Interviewer: The target is NOL1/NOP2/Sun domain family member 4, from Rhabditida.

Target sequence: FIGWWLLDGGSIIPVLALDLQAGDNVLDMCSAPGGKSLLIAQTGLFDKLTCTDAKLSRIGQLRRGLSMYIPSDAEEASKIIIKRRDSSIFDGWADEGIYDKVLVDAPCTTDRLAVNQDEGNLFSPAMTQTRLNLPQLQVKLVVNAIRSLKIGGSIVYSTCSLSPMQNDAVIENAAVIAEQEFGIKCIEKPLVQLRNHLIPSGLFRFAKNYQRGLLVVPYILSNFGPMYVAKLQRIR

Starting binder: MEELRERLRERFPGSGGLVLLPPPRSPDEPFRIILFSPLPGSNKLLVVSLRIRDAASIDRVSAIVDRNATPEEVVRALRRAAR

A model of the two together, with the target as the first chain:
């Protein structure tokens, strides 16, 4: 079988932040094209992995990617569920309180990608509207991720953005909405121990003065990121 | 697939990457990830193998390979470095 999949090196960080345990019920909420789902699957530290994405074409990409690397007769294959679902919709959200760990690797715009696009693409009305609407979408995804947690469960939220509007603001707003609208209380969990484990590799650089989350910044040697990672734990 | 090997070569000239190895064949083998980073001004890559037993137990081994190295050459270089 083929044993190679190309990912940005920062992609491992959200998966490590989940702190997966054997027996976990895990959701990868924005899974396509499937790189982080495959990272989770390779740990074997779960009882069930549910992978979702909103678009049919992205689900097809996800299925093909996972099937290339996970043999159909492997134990892990029987534990993985792929569903098409728009996880930004509040009404009728069915997955309340069932997951130990939820990954929200959210749709985002990177500052590096925005700089590298053609000028016409950067100034298009559609791209401008997308940039204005992303934080609202991201908040909805995080709120539904929080609703999906068992008490004691955790979400990890990650983006490819340096923007506080897509990062800290999303986490803050989602925590408020989860408590006010759904009665769910979360606390932010520090990721400093994970950062300290990764620094000796020499491949990652982190923004200074982050108290609980991580921001991987591009570093000339590896050029990984940008990658924002934050973790919330449901306590009520 | 050969297609993934070609994309690996294409992706690494200007930026680092992460490559997944096949799942371990036994529960005793640690989870492994290979990270790649180009060395500036050179046709070489820094490759770093992470062996993850749990969130608190991460071992790493590094080697320098040609940017055109095959997956087999990368694994061999990492094995030599781990001795």
């Amino acid at each position: 079988f083929i044993g190679w999949w190309l990912l940005d090196g920062g992609s491992i960080i959200p998966v490590l932040a989940l702190d997966l345990q054997a027996g976990d019920n895990v959701l990868d909420m924005c899974s396509a094209p499937g790189g982080k789902s495959l990272l989770i699957a390779q740990t074997g530290l779960f009882d069930k992995l549910t992978c979702t994405d909103a678009k049919l074409s992205r689900i097809g990409q996800l299925r093909r990617g996972l099937s290339m690397y996970i043999p159909s007769d492997a134990e892990e294959a029987s534990k993985i569920i792929i569903k098409r679902r728009d996880s930004s919709i509040f009404d009728g959200w069915a997955d309340e309180g069932i997951y130990d760990k939820v990954l929200v690797d959210a749709p985002c715009t990177t500052d590096r990608l925005a700089v590298n696009q053609d000028e016409g693409n950067l100034f298009s009305p559609a791209m401008t509207q997308t940039r204005l609407n992303l934080p609202q979408l991201q908040v909805k995804l995080v709120v539904n991720a929080i609703r999906s947690l068992k008490i004691g469960g955790s979400i990890v939220y990650s983006t490819c953005s340096l923007s506080p509007m897509q990062n800290d603001a999303v986490i803050e707003n989602a925590a408020v909405i989860a408590e006010q609208e759904f009665g769910i209380k979360c606390i932010e969990k520090p990721l400093v121990q994970l950062r300290n484990h990764l620094i000796p590799s020499g491949l990652f650089r982190f923004a200074k003065n982050y108290q609980r989350g991580l921001l991987v910044v591009p570093y000339i040697l590896s050029n990984f990121g940008p990658m924002y990672v934050a973790k919330l734990q449901r306590i009520r | 697939m050969e297609e993934l090997r070609e994309r690996l070569r294409e992706r690494f000239p200007g930026s680092g990457g992460l490559v997944l190895l096949p799942p371990p064949r036994s529960p005793d083998e640690p989870f492994r990830i290979i990270l790649f980073s180009p060395l500036p001004g050179s046709n070489k890559l820094l490759v770093v193998s992470l062996r993850i037993r749990d969130a608190a137990s991460i071992d790493r081994v590094s080697a320098i390979v040609d940017r055109n190295a095959t997956p087999e050459e990368v694994v061999r270089a990492l094995r030599r470095a781990a001795r």

Designer: All structures and binding outcomes here are computed, with no experiment behind them.

Interviewer: Hypothetically, would L20Y make this binder worse or better?

Designer: Much better, by prediction, so it becomes the incumbent. The starting binder has no reliable placement. Now Y20, on its first strand, rests against target L38, A41, Q42, Y69 and I70 and hydrogen-bonds to E76. A broad ring with a polar tip seems to suit this mixed surface.

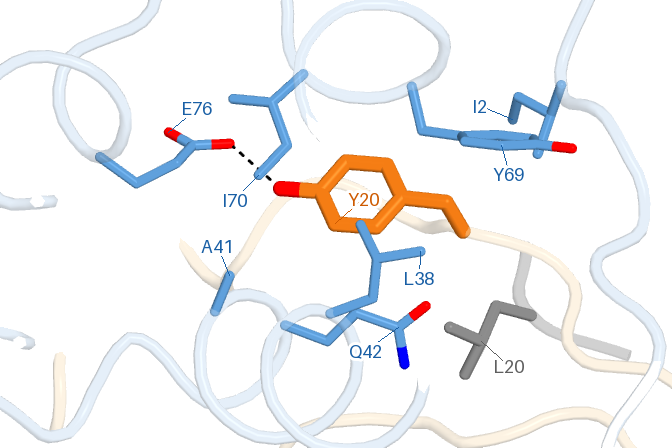
L20Y near target L38, Q42, Y69 and E76, with the old side chain gray, the new orange and target residues blue. These views use one predicted model apiece and draw its polar contacts as dashes; the text counts only contacts that most of the models share.

Interviewer: Would P22T with A56V improve it?

Designer: Probably not; it looks far worse. In the binder's loops, P22 grazes target E76 and A56's backbone hydrogen-bonds to target H197. The mutant has no dependable placement, and either substitution could be responsible.

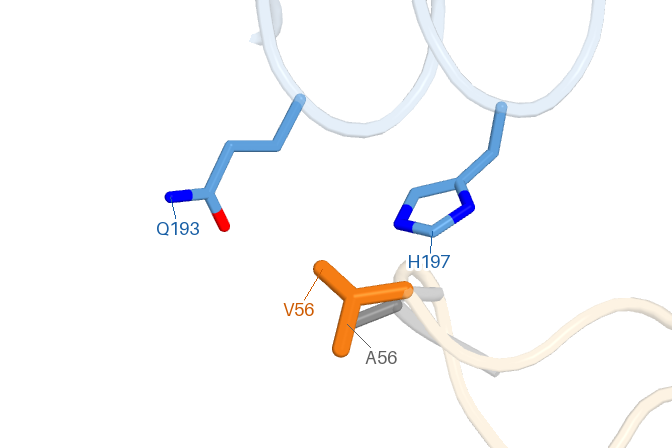
A56V near target Q193 and H197.

Interviewer: Where does L4M stand against the incumbent?

Designer: Level, as modelled, so it is not kept. Loop residue L4 has no lasting contact; M4 reaches target L16, but with the binder docked differently.

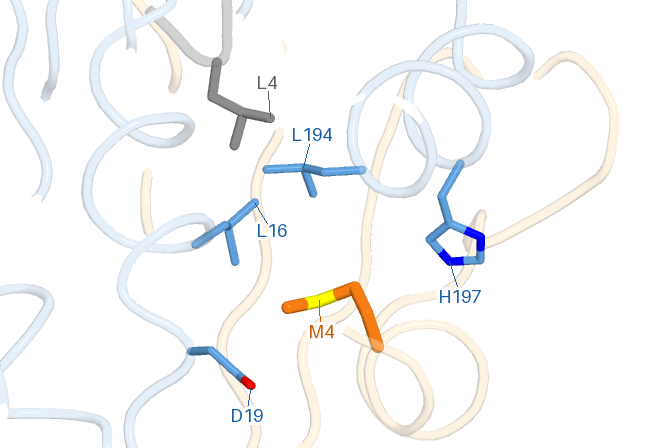
L4M near target L16 and L194, with the old binder overlaid on the new pose.

Interviewer: What happens with L4M plus L18F?

Designer: Predicted binding hardly changes. Binder L18 pairs backbones with target W5 and touches L7, L38 and L39. The mutant docks another way, with F18 against target L198, S201 and L203, and M4 against L194 and H197. Neither is kept.

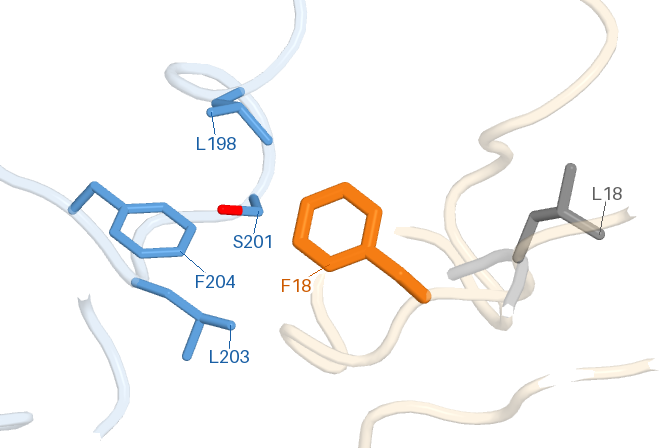
L18F near target L198, S201 and L203, with the old binder overlaid on the new pose.

Interviewer: Would L4Q with F36Y be worse or better?

Designer: Worse, by prediction. Binder position 4 stays uninvolved. On the second strand, F36 lies against target W4 and L6, whereas Y36 meets I12 and L39 in a changed arrangement. The hydroxyl may be unwelcome at the original greasy site.

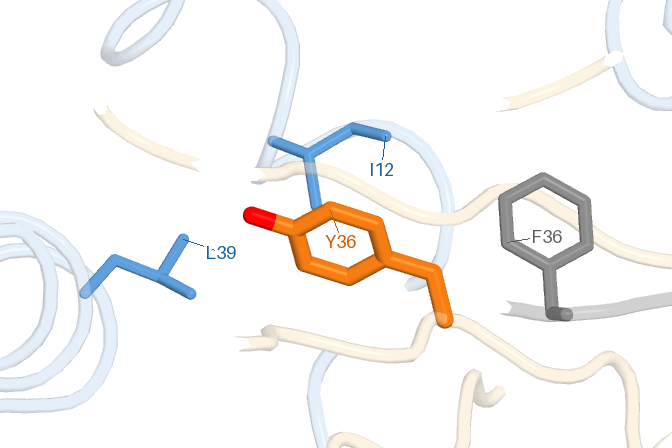
F36Y near target I12 and L39, with the old binder overlaid on the new pose.

Interviewer: Would Y20S, L21H and S37W together help?

Designer: Probably not; they look far worse, with no trustworthy docking. They replace the binder's Y20 ring, L21, which brushes target Q42, and S37, which hydrogen-bonds to target S222's backbone and touches F224. Losing the ring is a plausible, unproven cause.

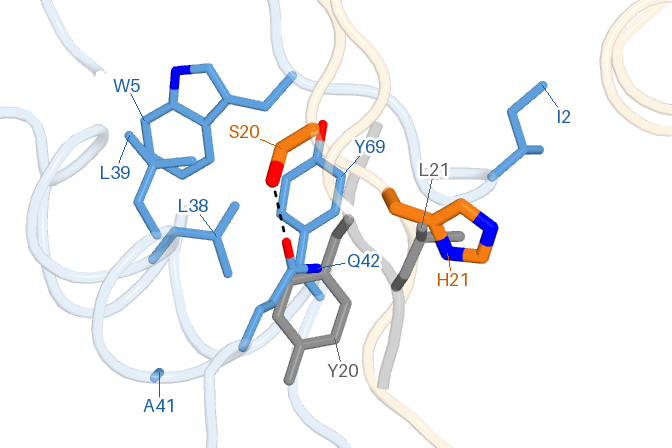
Y20S and L21H near target L38, Q42 and Y69.

Interviewer: Where does Y20F with F31P stand?

Designer: Far behind in the predictions, without a settled placement. Phenylalanine lacks the hydroxyl for hydrogen-bonding to target E76. Proline removes the ring lying against target L16, T43 and L45, and may disrupt the binder's second strand.

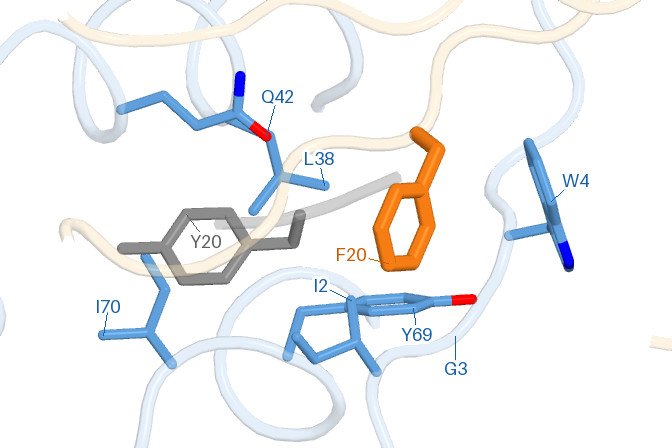
Y20F near target L38, Q42 and Y69, overlaid on the earlier pose.

Interviewer: What happens with I33G and R60Y?

Designer: Predicted binding weakens greatly, and docking becomes uncertain. Binder I33 covers target I12 and L39, which glycine cannot do. Binder R60 lies along target P200 and S201 and hydrogen-bonds to P200's backbone, which a rigid ring might not manage.

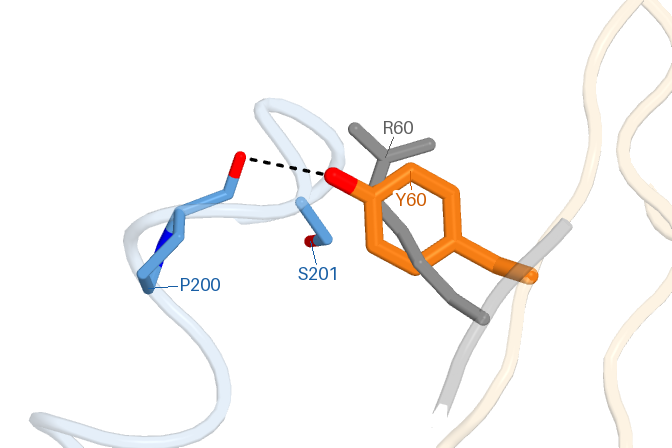
R60Y near target P200 and S201.

Interviewer: Would P22A with P23N be worse or better?

Designer: Far worse, as computed, with no credible placement. Binder P22 skims target E76, and P23 sits against G44 and E76. These prolines may hold the loop in shape.

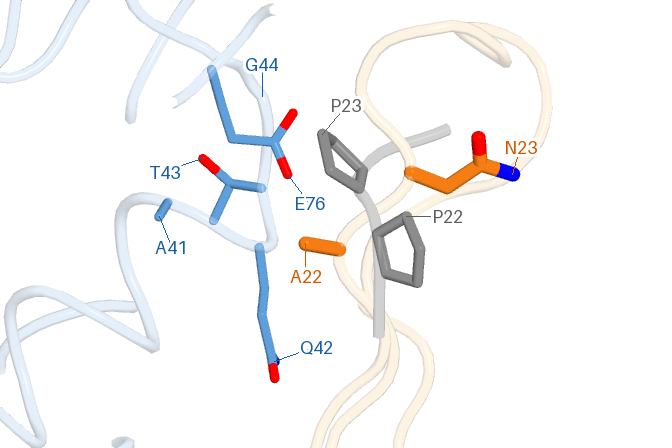
P22A and P23N near target G44 and E76, overlaid on the earlier pose.

Interviewer: Would A55T improve the binder?

Designer: Probably not; it looks unchanged, and is dropped. Loop residue A55 lightly touches target L16, D19, L194 and H197. Threonine settles against L194, while binder F12 loses target L113.

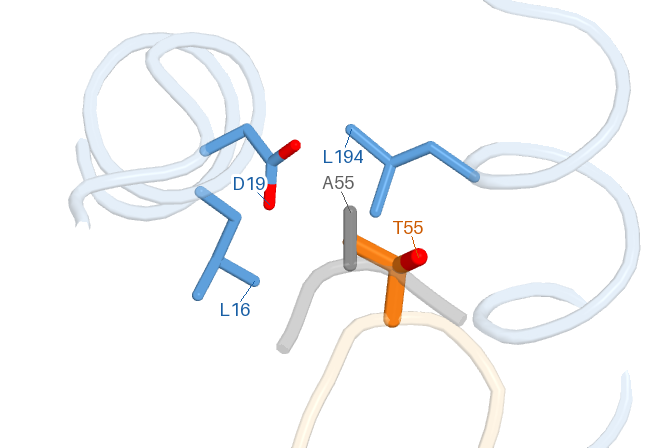
A55T near target L16, D19 and L194.

Interviewer: Where do S15G, L50F and R60Q together stand?

Designer: Far ahead by prediction, making a new incumbent. On the third strand, L50 only brushes target I12, while F50 spans I12, L198 and S201, plausibly filling a hydrophobic gap. Binder Q60 stays against target P200 and S201, now hydrogen-bonding to the backbone of H197 and S201. Binder position 15 trades a faint touch on target L7 for one on N223.

Elsewhere, binder Y20 gains a backbone bond with target G3, while binder G16 loses one with L7. No single substitution can take the credit.

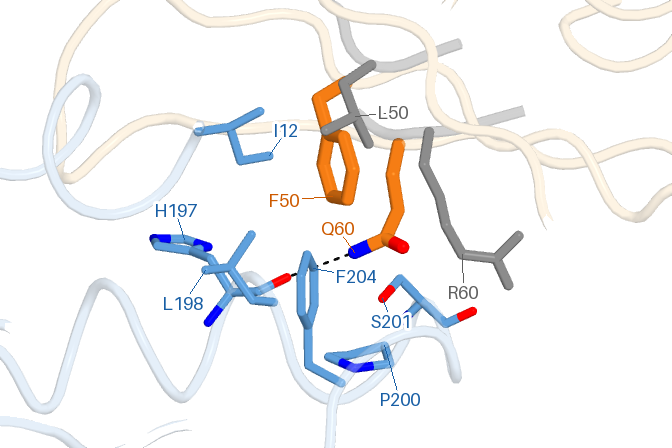
L50F and R60Q near target I12, H197, L198 and S201.

Interviewer: What happens with L18H?

Designer: Modelled binding gets much weaker. Binder L18 pairs backbones with target W5 and nestles against W5 and L7. The mutant docks differently, with H18 by target S201 and L203, hydrogen-bonding to S201's backbone. The original site apparently prefers a nonpolar side chain.

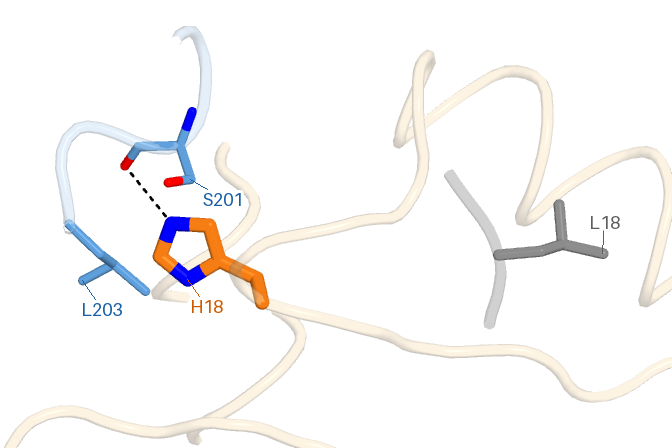
L18H near target S201 and L203, with the old binder overlaid on the new pose.

Interviewer: Would R7K with F50V be worse or better?

Designer: Far worse, by prediction. Binder position 7 grazes target L6 either way, but V50 loses the ring's contacts with target I12, L198 and S201. Valine is probably too short, though its effect is not isolated.

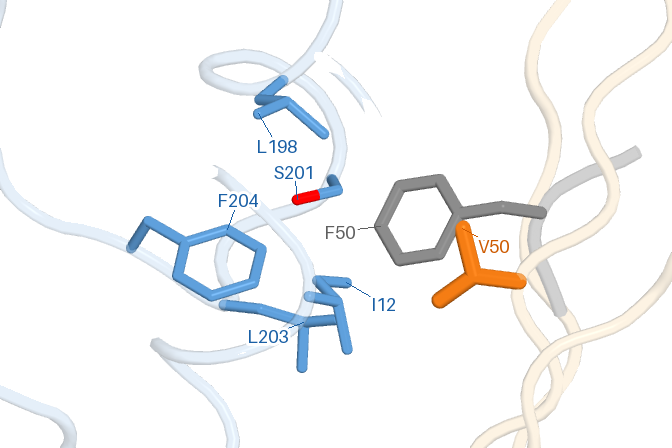
F50V near target I12, L198 and S201.

Interviewer: Would L18F with F31Y help?

Designer: Probably, yes; it looks better and becomes the incumbent. Binder F18 keeps the backbone bond with target W5 and contact with W5 and L7, and adds G35, L38 and L39. Binder Y31 retains target T43 and L45 but loses L16, and binder G16 regains its bond with target L7.

The ring's reach may explain the gain, but L18F brought none alongside L4M, so context seems to matter.

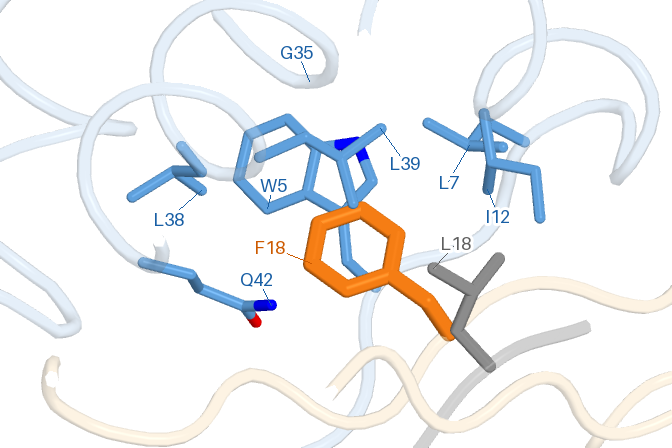
L18F near target W5, L7, G35, L38 and L39.

Interviewer: Where does L8E with F18M stand?

Designer: Far behind, as modelled. The binder docks another way, and neither new residue holds a contact. Glutamate brings charge where binder L8 meets hydrophobic target W4 and L6, and methionine lacks F18's flat face.

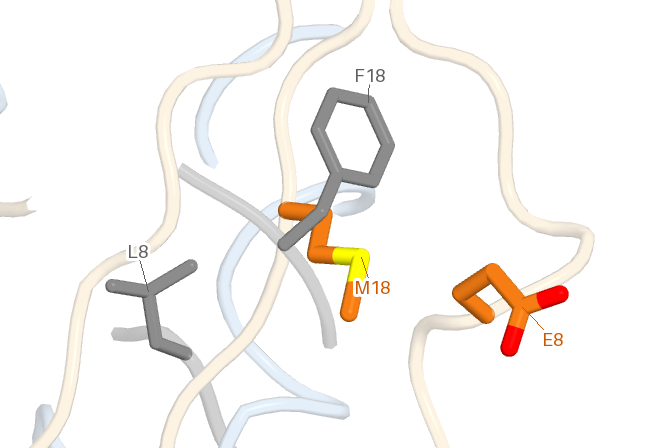
L8E and F18M, with the old binder overlaid on the new pose and no target residue close enough to draw.

Interviewer: What happens with L8V, L21A and L35M?

Designer: Predicted binding drops sharply, and the binder shifts. Its V8 keeps target L6 but loses W4. Its A21 swaps target I2 for W5 and Q42, retaining a backbone hydrogen bond to Q42. Its M35 keeps target G9, I12 and L203 and adds F224. With gains and losses mixed, the contacts don't explain so large a drop.

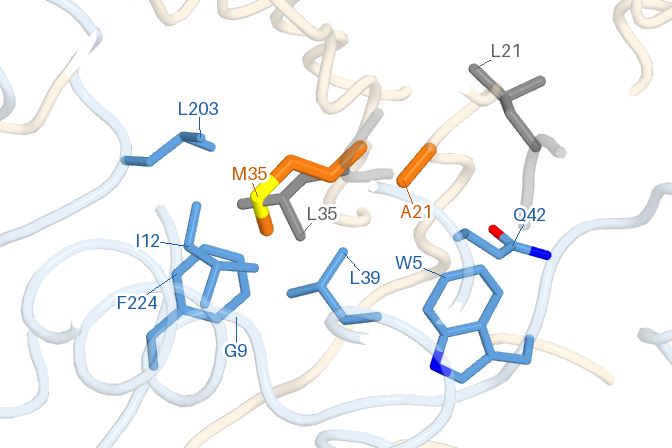
L21A and L35M near target W5, I12, Q42 and F224.

Interviewer: Would F36E with F50R be worse or better?

Designer: Far worse, by prediction, with no convincing placement. Charges replace the binder's rings against target W4 and L6 and against I12, L198, S201 and L203. Burying them is probably costly.

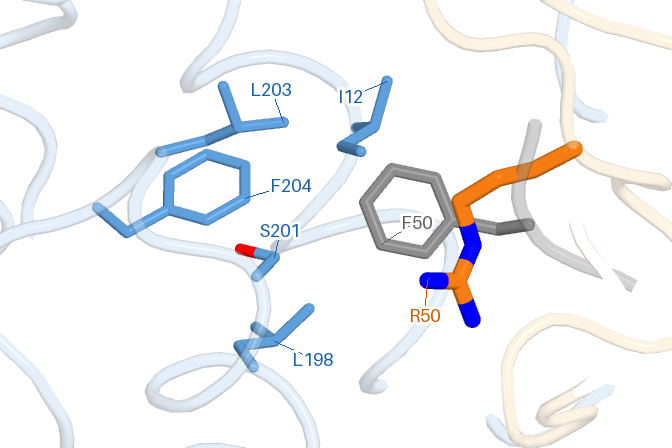
F50R near target I12, L198 and L203.

Interviewer: Which design is best overall?

Designer: The one carrying S15G, L18F, Y20 in place of leucine, F31Y, L50F and R60Q. It has a confidently modelled interface and is predicted to bind far better than the start.

Final binder: MEELRERLRERFPGGGGFVYLPPPRSPDEPYRIILFSPLPGSNKLLVVSFRIRDAASIDQVSAIVDRNATPEEVVRALRRAAR

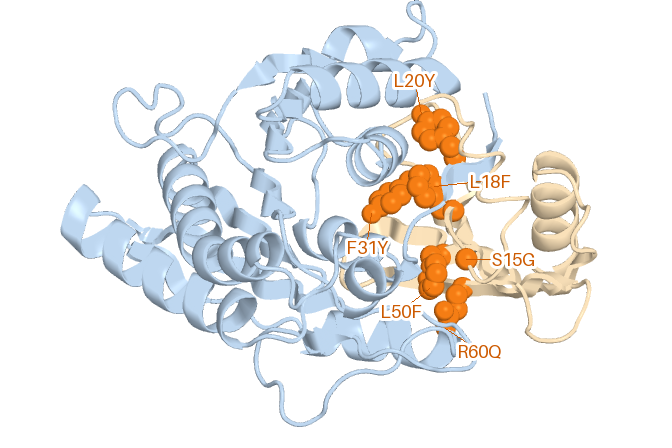
The final complex, with the target pale blue, the binder pale orange and changed side chains as orange spheres.

Interviewer: What does this target want from a binder?

Designer: The predictions favor backbone pairing of binder G16, F18 and Y20 with target L7, W5 and G3, supported by aromatic side chains. Tyrosine at binder position 20 covers target L38, Q42 and Y69, the only gain traced to a lone substitution. Phenylalanine at 18 reaches target L7, L38 and L39, and phenylalanine at 50 covers I12, L198 and L203.

They also favor keeping hydrophobic binder L8 and F36 against target W4 and L6, and I33 and L35 against I12. Glutamine at binder position 60 appears to suit target P200 and S201.

They disfavor histidine at binder position 18. With less certainty, because the substitutions came in groups, they disfavor shrinking or charging the hydrophobic contacts, putting proline in the second strand, or replacing the binder's loop prolines P22 and P23.